Q: The target is a DUF3368 domain-containing protein from Archaea, with this sequence: MGPEVKAVADSGPIIHLREIGALKALGIFKIIIPPAVNEEIRGRPPKAAVNAGFDNNLAQILQNEFELALAESQCIALAKAQSIRLFLTDGLDARTTAKEMGLEPHGTVGILLKAYRKRVFSKKETIELVKKLKTHSTRYITSDITNYTVEEIMKT

The starting minibinder is: MEEREDEEEEIRREIRRIEKKLPALPDLMRNNNGGTSEDLLSLYIHLLKRLDELRAQLAYLSPQ

Folding the sequences together gives this model.
């Protein structure tokens, strides 16, 4: 029963974790999603609070001028409006813009590592999940980051 | 040699990315209010500082 850490989640990490059977990794966060993410996941788990309390003008600017997807733009605007620092995304451009706006982005591999550190998964399970991610979900997750993560876990 | 050229190319790419985004921000700040204007101002200042840093790094790597 530790304190729940709030995070705004993009669809990518939710979909990737579902694909490898590791949705319980998200249980280390209190997940909040904007309407566009809710539409993309179509009401399927995980537990997530849908929140539309963001400035739509900021979301539109991010989409139009920073060429982010609608869901990514709503996530960043929502995180800013709600003073939520953690933003879960695998989109490279979204990570860059989020950092520039003072947010802390984390991708699916980072989520698995954090879940391991919080003892959601064993060392062996985490290594298997990261390897599974490499083979099943390659569009936004590079081999370099997955290989590095396995190496770091093996040192512990 | 290849790692220095890759680093230089990444710096140039990031400079181009920032240069494309900077011109629109002053008008967007003027046309917005409250928290959004403050967020845009912070972003603008951050990008200006980052651009100066990248240009200095590039000059060090390619001194002519």
């Amino acid at each position: 029963m530790g304190p729940e850490v709030k995070a705004v989640a993009d669809s990518g990490p939710i979909i990737h974790l579902r694909e490898i059977g590791a949705l319980k990794a998200l249980g280390i966060f209190k997940i909040i999603i904007p309407p566009a993410v809710n539409e993309e996941i179509r009401g399927r788990p995980p537990k997530a609070a849908v929140n539309a309390g963001f400035d739509n003008n900021l979301a539109q600017i991010l989409q139009n001028e920073f060429e982010l997807a609608l869901a990514e733009s709503q996530c960043i605007a929502l995180a800013k409006a709600q003073s939520i620092r953690l933003f879960l995304t695998d989109g490279l451009d979204a990570r860059t813009t989020a950092k520039e706006m003072g947010l802390e982005p984390h991708g699916t591999v980072g989520i698995l590592l954090k879940a391991y550190r919080k003892r959601v998964f064993s060392k062996k399970e985490t290594i298997e999940l990261v390897k599974k991610l490499k083979t099943h979900s390659t569009r936004y997750i590079t081999s370099d980051i997955t290989n590095y993560t396995v190496e770091e876990i093996m040192k512990t | 040699m290849e790692e220095r050229e890759d680093e230089e190319e990444e710096i140039r790419r990031e400079i181009r990315r920032i240069e494309k985004k900077l011109p629109a921000l002053p008008d967007l700040m003027r046309n917005n209010n409250g928290g959004t204007s403050e967020d845009l101002l912070s972003l603008y200042i951050h990008l200006l500082k980052r651009l100066d840093e990248l240009r200095a790094q590039l000059a060090y790597l390619s001194p002519q």

A: Every verdict on binding here comes from a predicted interface, so structures and outcomes alike are computed, not measured.

Q: What do D39N and H46N, both in the binder's second helix, do to the starting design?

A: They give a predicted gain, and this design becomes the reference. Asp39 forms a salt bridge with the target's Lys80. Asn39 gives that up but rests against the target's Leu58, Lys80 and Met101, a partly greasy site that may suit a neutral amide better. His46 only leans on the target's Glu100, whereas Asn46 hydrogen-bonds to its backbone. The binder's Thr36 loses touch with the target's Leu58. Neither mutation can be credited alone.

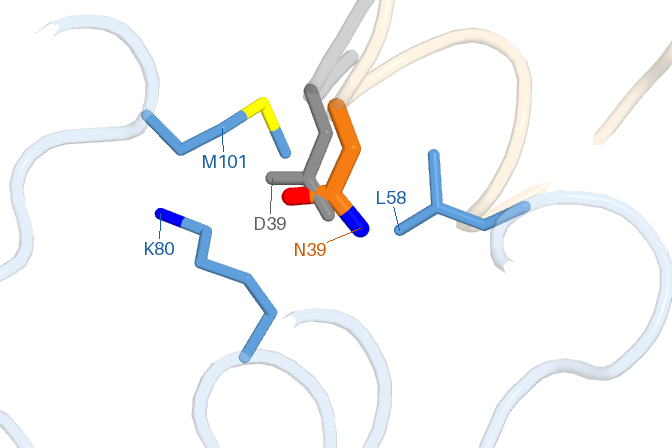
D39N beside the target's Leu58, Lys80 and Met101, with the old side chain gray, the new one orange and target residues blue. Here and below, any dashes link polar atoms that lie close in one sampled model; the text follows the consensus of the predictions, so the two can differ.

Q: What about L40I, in the same helix?

A: It is predicted to be neutral, so the reference stays. Leucine and isoleucine both lie against the target's Ile61, and this hydrophobic contact seems to tolerate the shift in branching.

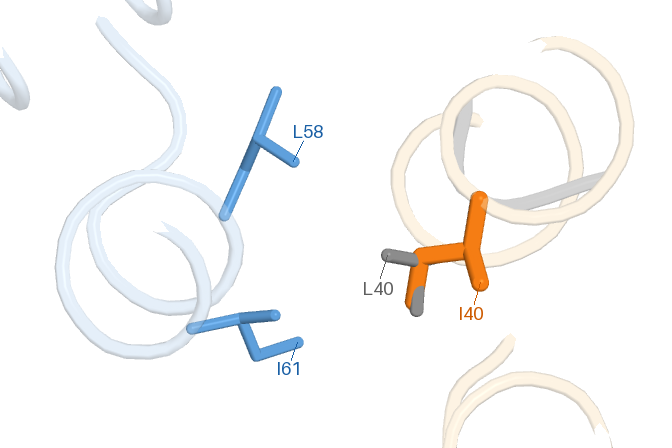
L40I with the target's Leu58 and Ile61.

Q: And N39S together with L40M?

A: The predicted loss is large. Met40 still meets the target's Ile61, but Ser39 keeps only Leu58 of asparagine's three target partners. The binder's Leu43 also parts from the target's Met101. Serine may be too short to span the site, though methionine could share the blame.

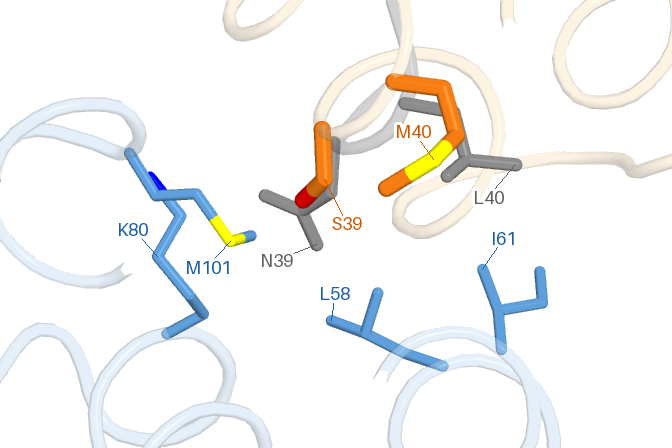
N39S and L40M with the target's Leu58, Ile61, Lys80 and Met101.

Q: How does L28M, in the binder's first helix, fare?

A: It underperforms the reference in silico. Leu28 touches the target's Ile61 and Glu65, while Met28 keeps only Glu65. Branched leucine probably fits against Ile61 in a way that the slimmer, more flexible methionine does not.

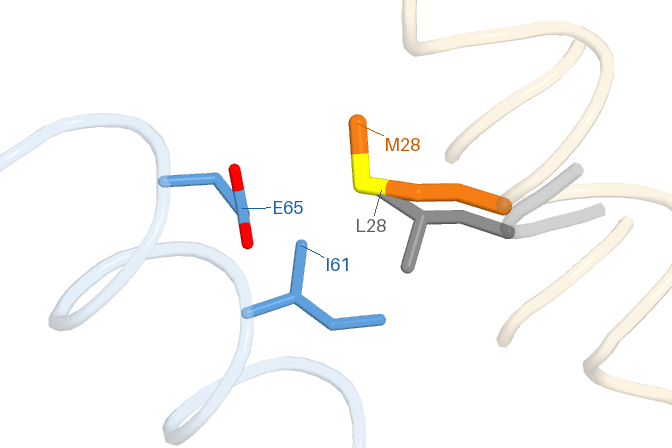
L28M with the target's Ile61 and Glu65.

Q: Suppose K21Q in the first helix is paired with L47T in the second.

A: That is expected to hurt badly. In the reference, Lys21 lies along the target's Phe66 and hydrogen-bonds to the backbone of its Glu65, while Leu47 rests on the target's Glu100. The mutant's placement on the target is too uncertain to describe new contacts. Both replacements offer less nonpolar surface, which may matter, but their effects cannot be separated.

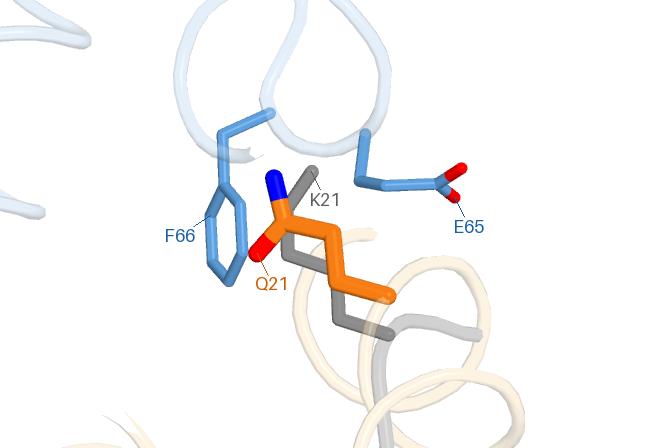
K21Q with the target's Glu65 and Phe66.

Q: What happens with N39S and L47Y?

A: The design falls far below the reference in silico. Tyr47 keeps leucine's contact with the target's Glu100 and adds a hydrogen bond to it, and the binder's Thr36 picks up the target's Asn57. Ser39, however, again loses the target's Lys80 and Met101, holding only Leu58. Two large predicted losses sharing N39S cast suspicion on serine, without isolating it.

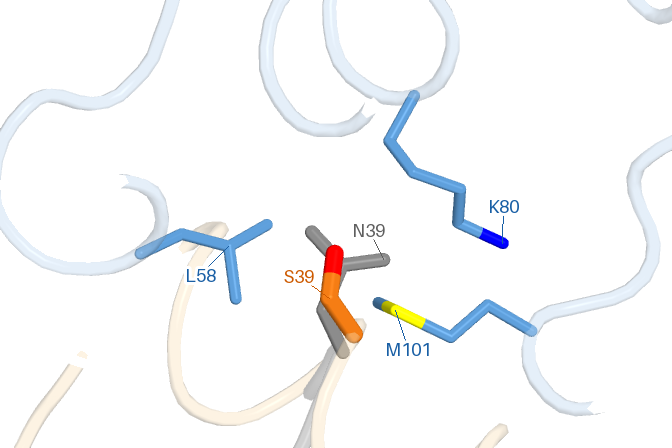
N39S with the target's Leu58, Lys80 and Met101.

Q: What about R17D, in the first helix, with N39H?

A: The pair is predicted to be strongly deleterious. Arg17 forms a salt bridge with the target's Glu100, whereas Asp17 has no lasting contact and carries the same charge as that glutamate. His39 keeps the target's Leu58 and Lys80 but misses Met101. The binder's Lys21 also loses its backbone hydrogen bond. New contacts, from the binder's Lys20 to the target's Glu67 and from Thr36 to the target's Leu58, apparently do not compensate.

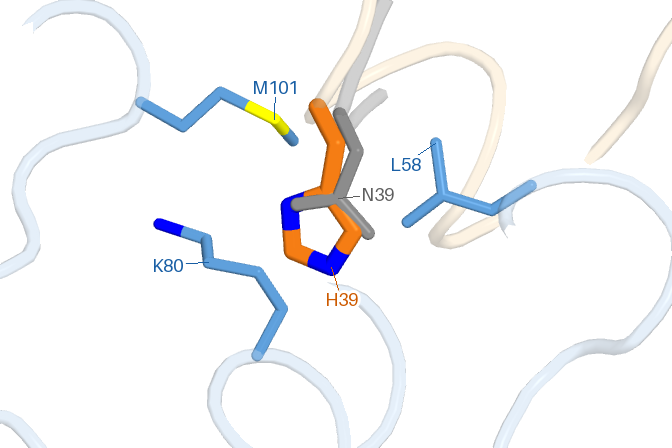
N39H with the target's Leu58, Lys80 and Met101.

Q: And R17T with L47K?

A: This is a predicted loss. Thr17 gives up arginine's salt bridge to the target's Glu100 and finds no other partner. Lys47 makes its own bridge to Glu100 and, unlike leucine, also touches the target's Phe66, but the binder's Lys21 loses its hydrogen bond. Supplying the positive charge from the other helix does not seem an equal trade.

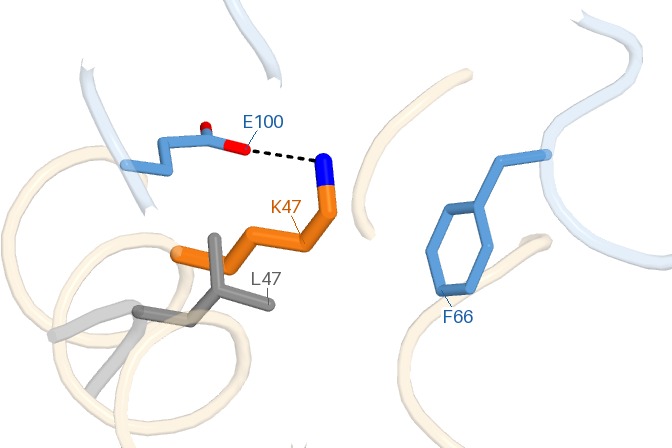
L47K with the target's Phe66 and Glu100.

Q: What does K21N do on its own?

A: It is expected to hurt. Asn21 still touches the target's Phe66 but lacks lysine's hydrogen bond to the Glu65 backbone. The binder's Lys20 gains a salt bridge with the target's Glu67, without rescuing the design. Lysine's length and charged tip probably both count here.

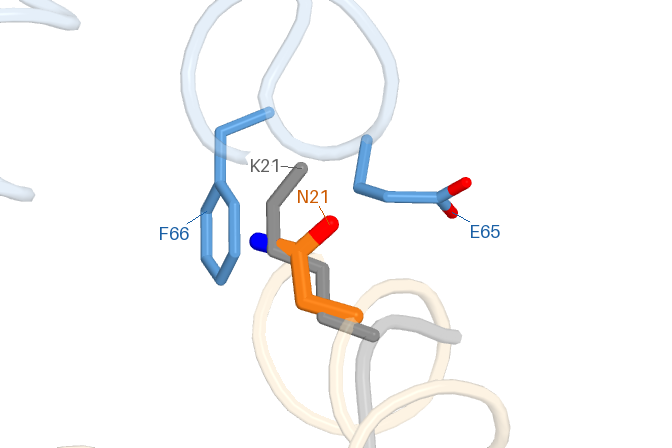
K21N with the target's Glu65 and Phe66.

Q: How about R17L and L28Y, both in the first helix?

A: Together they underperform in silico. Tyr28 retains leucine's contacts with the target's Ile61 and Glu65 and adds a hydrogen bond to Glu65. The binder's Lys20, Ala24 and Leu40 gain contacts with the target's Glu67, Glu65 and Leu58, respectively. Against that, Leu17 cannot replace arginine's salt bridge with the target's Glu100, and Lys21 loses its hydrogen bond. Those losses may outweigh the additions, though tyrosine's own effect is unknown.

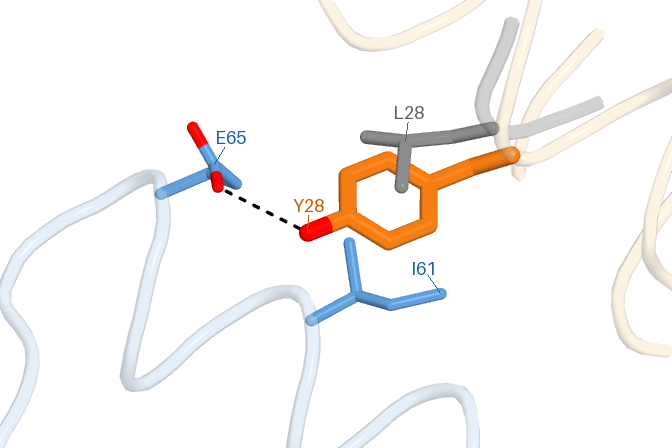
L28Y with the target's Ile61 and Glu65.

Q: What comes of K20R in the first helix and L61A near the end of the second?

A: The prediction is essentially unchanged, and neither is kept. These binder positions make no persistent contact with the target before or after, which probably explains the indifference.

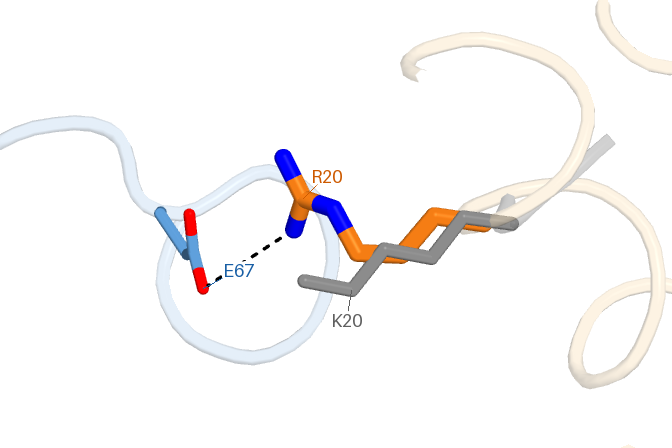
K20R with the target's Glu67.

Q: And E14L in the first helix, with T36S in the second?

A: They bring a large predicted loss. Glu14 sits near the target's Glu100, so removing its like charge might look helpful. Thr36 hydrogen-bonds to the target's Asp55 through both side chain and backbone, and serine keeps the hydroxyl but lacks the methyl group that may help orient it. The mutant has no reliably modelled binding position, so the contacts cannot settle the cause.

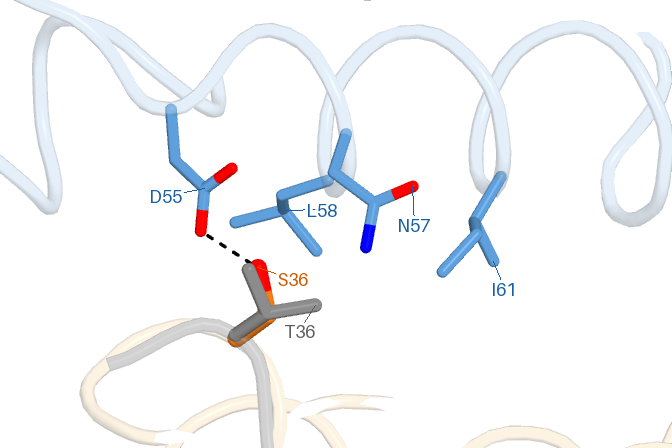
T36S with the target's Asp55, Asn57, Leu58 and Ile61.

Q: What if L40I is combined with L47V?

A: The combination is predicted to be deleterious. Ile40 still meets the target's Ile61 and Val47 its Glu100, but the binder's Lys21 loses its hydrogen bond to the target's Glu65 backbone. Since L40I alone is neutral in silico, valine is the likelier cause, perhaps because it is shorter than leucine and less suited to a helix.

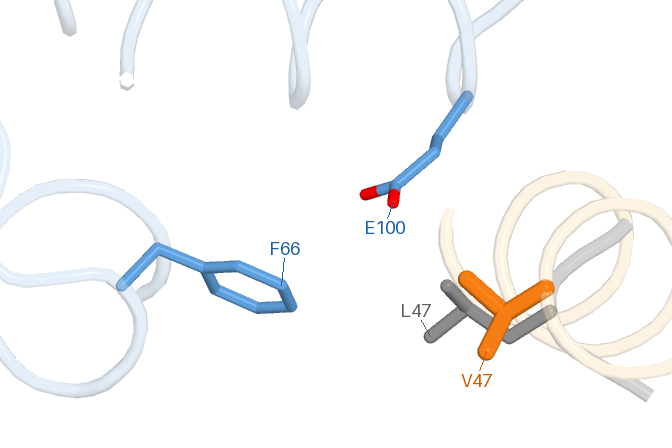
L47V with the target's Phe66 and Glu100.

Q: How do E14S and R17Q fare?

A: They underperform in silico. Ser14 removes the like charge near the target's Glu100, but Gln17 gives up the salt bridge to it, and neither holds a target contact. The binder's Lys21 again loses its hydrogen bond. Every Arg17 replacement so far accompanies a predicted loss, suggesting that arginine helps this reference, although a second mutation is always present.

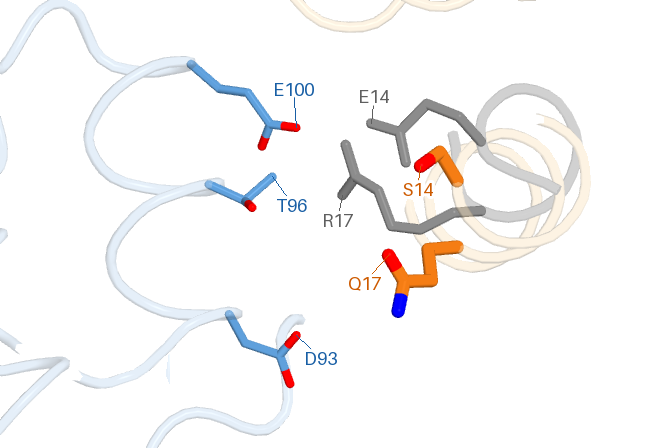
R17Q and E14S with the target's Asp93, Thr96 and Glu100.

Q: What about M29L in the first helix and L43M in the second?

A: This design outperforms the reference in silico and takes its place. Position 29 has no stable target contact with either residue. Leu43 touches the target's Phe66, Glu100 and Met101, while Met43 keeps just the hydrophobic Phe66 and Met101. The binder's Lys21 trades its bond to the target's Glu65 backbone for a hydrogen bond to Thr97 and a salt bridge with Glu100. The binder's Leu28 gains the target's Phe66, and Glu14 no longer sits close to Glu100. Flexible methionine may permit this rearrangement, but M29L could contribute indirectly.

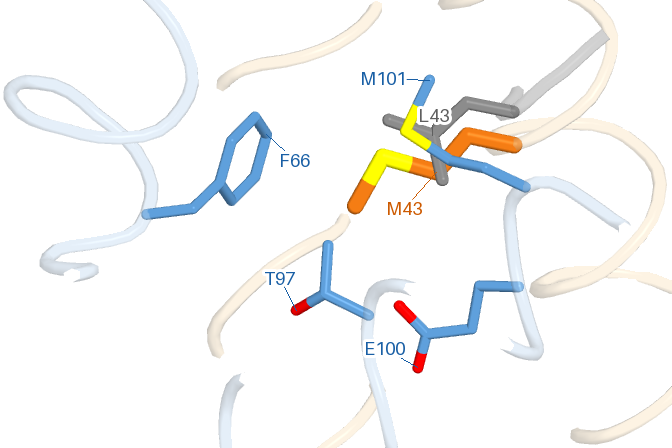
L43M with the target's Phe66, Thr97, Glu100 and Met101.

Q: What does N32Q, in the loop between the binder's helices, do?

A: It is expected to hurt. Gln32 preserves asparagine's hydrogen bond to the target's Asn57 and adds contact with Ile61, while the binder's Thr36 regains the target's Leu58. These contacts do not explain the result. Asparagine may simply suit the loop's backbone shape better.

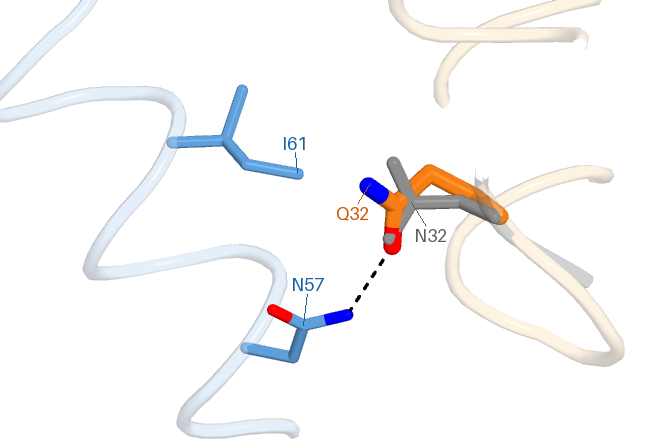
N32Q with the target's Asn57 and Ile61.

Q: And S42E, in the second helix?

A: It is predicted to be beneficial and joins the reference. Ser42 only grazes the target's Glu100. The longer Glu42 forms a salt bridge with the target's Lys80 and lies against Met101. Lys80 thus has an acidic partner again, as it does with Asp39 in the starting design, while Asn39 stays in place. Charge and reach together plausibly explain the gain.

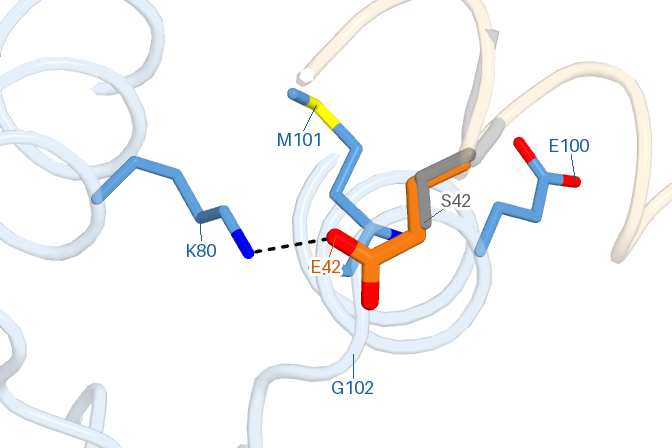
S42E with the target's Lys80, Glu100, Met101 and Gly102.

Q: What happens with L28R and E42S?

A: A large predicted loss follows. Arg28 keeps the target's Ile61 and Glu65 and forms a salt bridge with the latter, but loses leucine's contact with Phe66. Returning to Ser42 forfeits the target's Lys80 and Met101. That reversal undoes a predicted gain, and a charged group beside the hydrophobic patch may add to the damage.

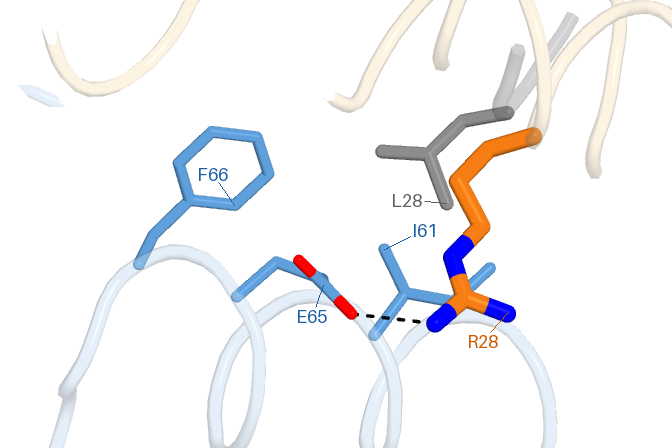
L28R with the target's Ile61, Glu65 and Phe66.

Q: How does K21H compare with the reference?

A: It underperforms in silico. His21 retains the target's Phe66 but loses lysine's hydrogen bond to Thr97 and salt bridge with Glu100. The binder's Arg17 steps in to pair with Glu100 and touch the target's Thr96, but Glu14 also comes close to that like charge again. As with asparagine, a shorter, largely uncharged side chain seems unable to do both of lysine's jobs.

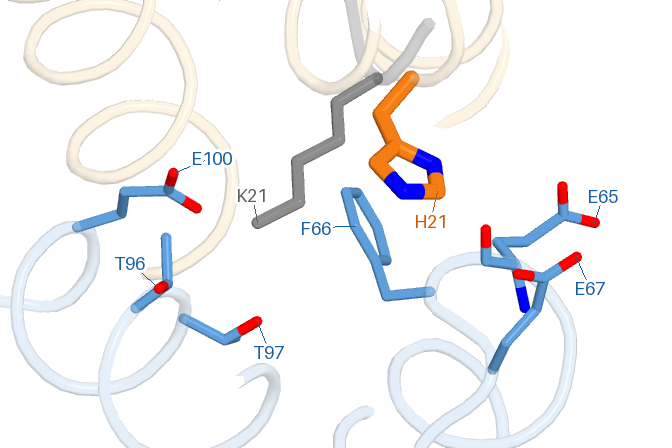
K21H with the target's Glu65, Phe66, Glu67, Thr96, Thr97 and Glu100.

Q: Which design is best overall?

A: The one carrying M29L, D39N, S42E, L43M and H46N. It far outperforms the starting design in silico, and its interface is modelled with confidence. Its sequence is: MEEREDEEEEIRREIRRIEKKLPALPDLLRNNNGGTSENLLEMYINLLKRLDELRAQLAYLSPQ

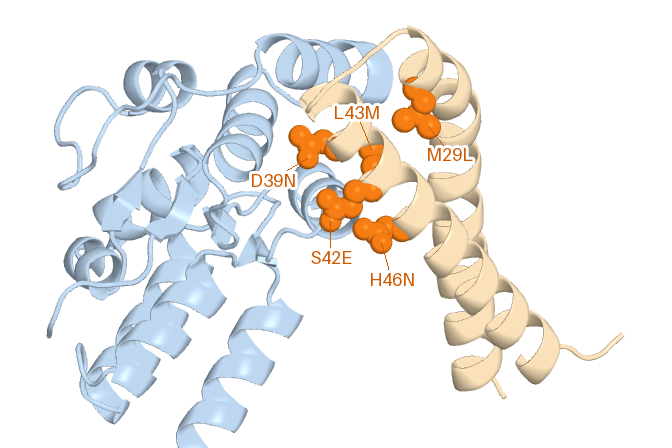
The whole final complex, with the target pale blue, the binder pale orange and side chains that differ from the start as orange spheres.

Q: What does this target want from a binder?

A: The predictions favor hydrophobic side chains over the target's Leu58, Ile61, Phe66 and Met101. The binder supplies Leu25, Leu28, Met43 and Leu40, with isoleucine tolerated at position 40 when changed alone. Leu47 rests against the target's Glu100, and no design that replaces it does as well.

Around that core, they favor polar groups of the right reach. The binder's long, positive Lys21 crosses the target's Phe66 to engage Thr97 and Glu100, and its acidic Glu42 pairs with the target's Lys80. The binder's neutral Asn39 fits among the target's Leu58, Lys80 and Met101. The binder's Asn32, Thr36 and Asn46 hydrogen-bond to the target's Asn57, Asp55 and Glu100 backbone, respectively.

The predictions argue against shortening Lys21, lengthening Asn32 or putting methionine at position 28. Less firmly, because the mutations come in pairs, they disfavor serine or histidine at 39, arginine at 28 and removing Arg17. An added hydrogen bond or salt bridge is no guarantee of a predicted gain, especially when existing contacts are lost along the way.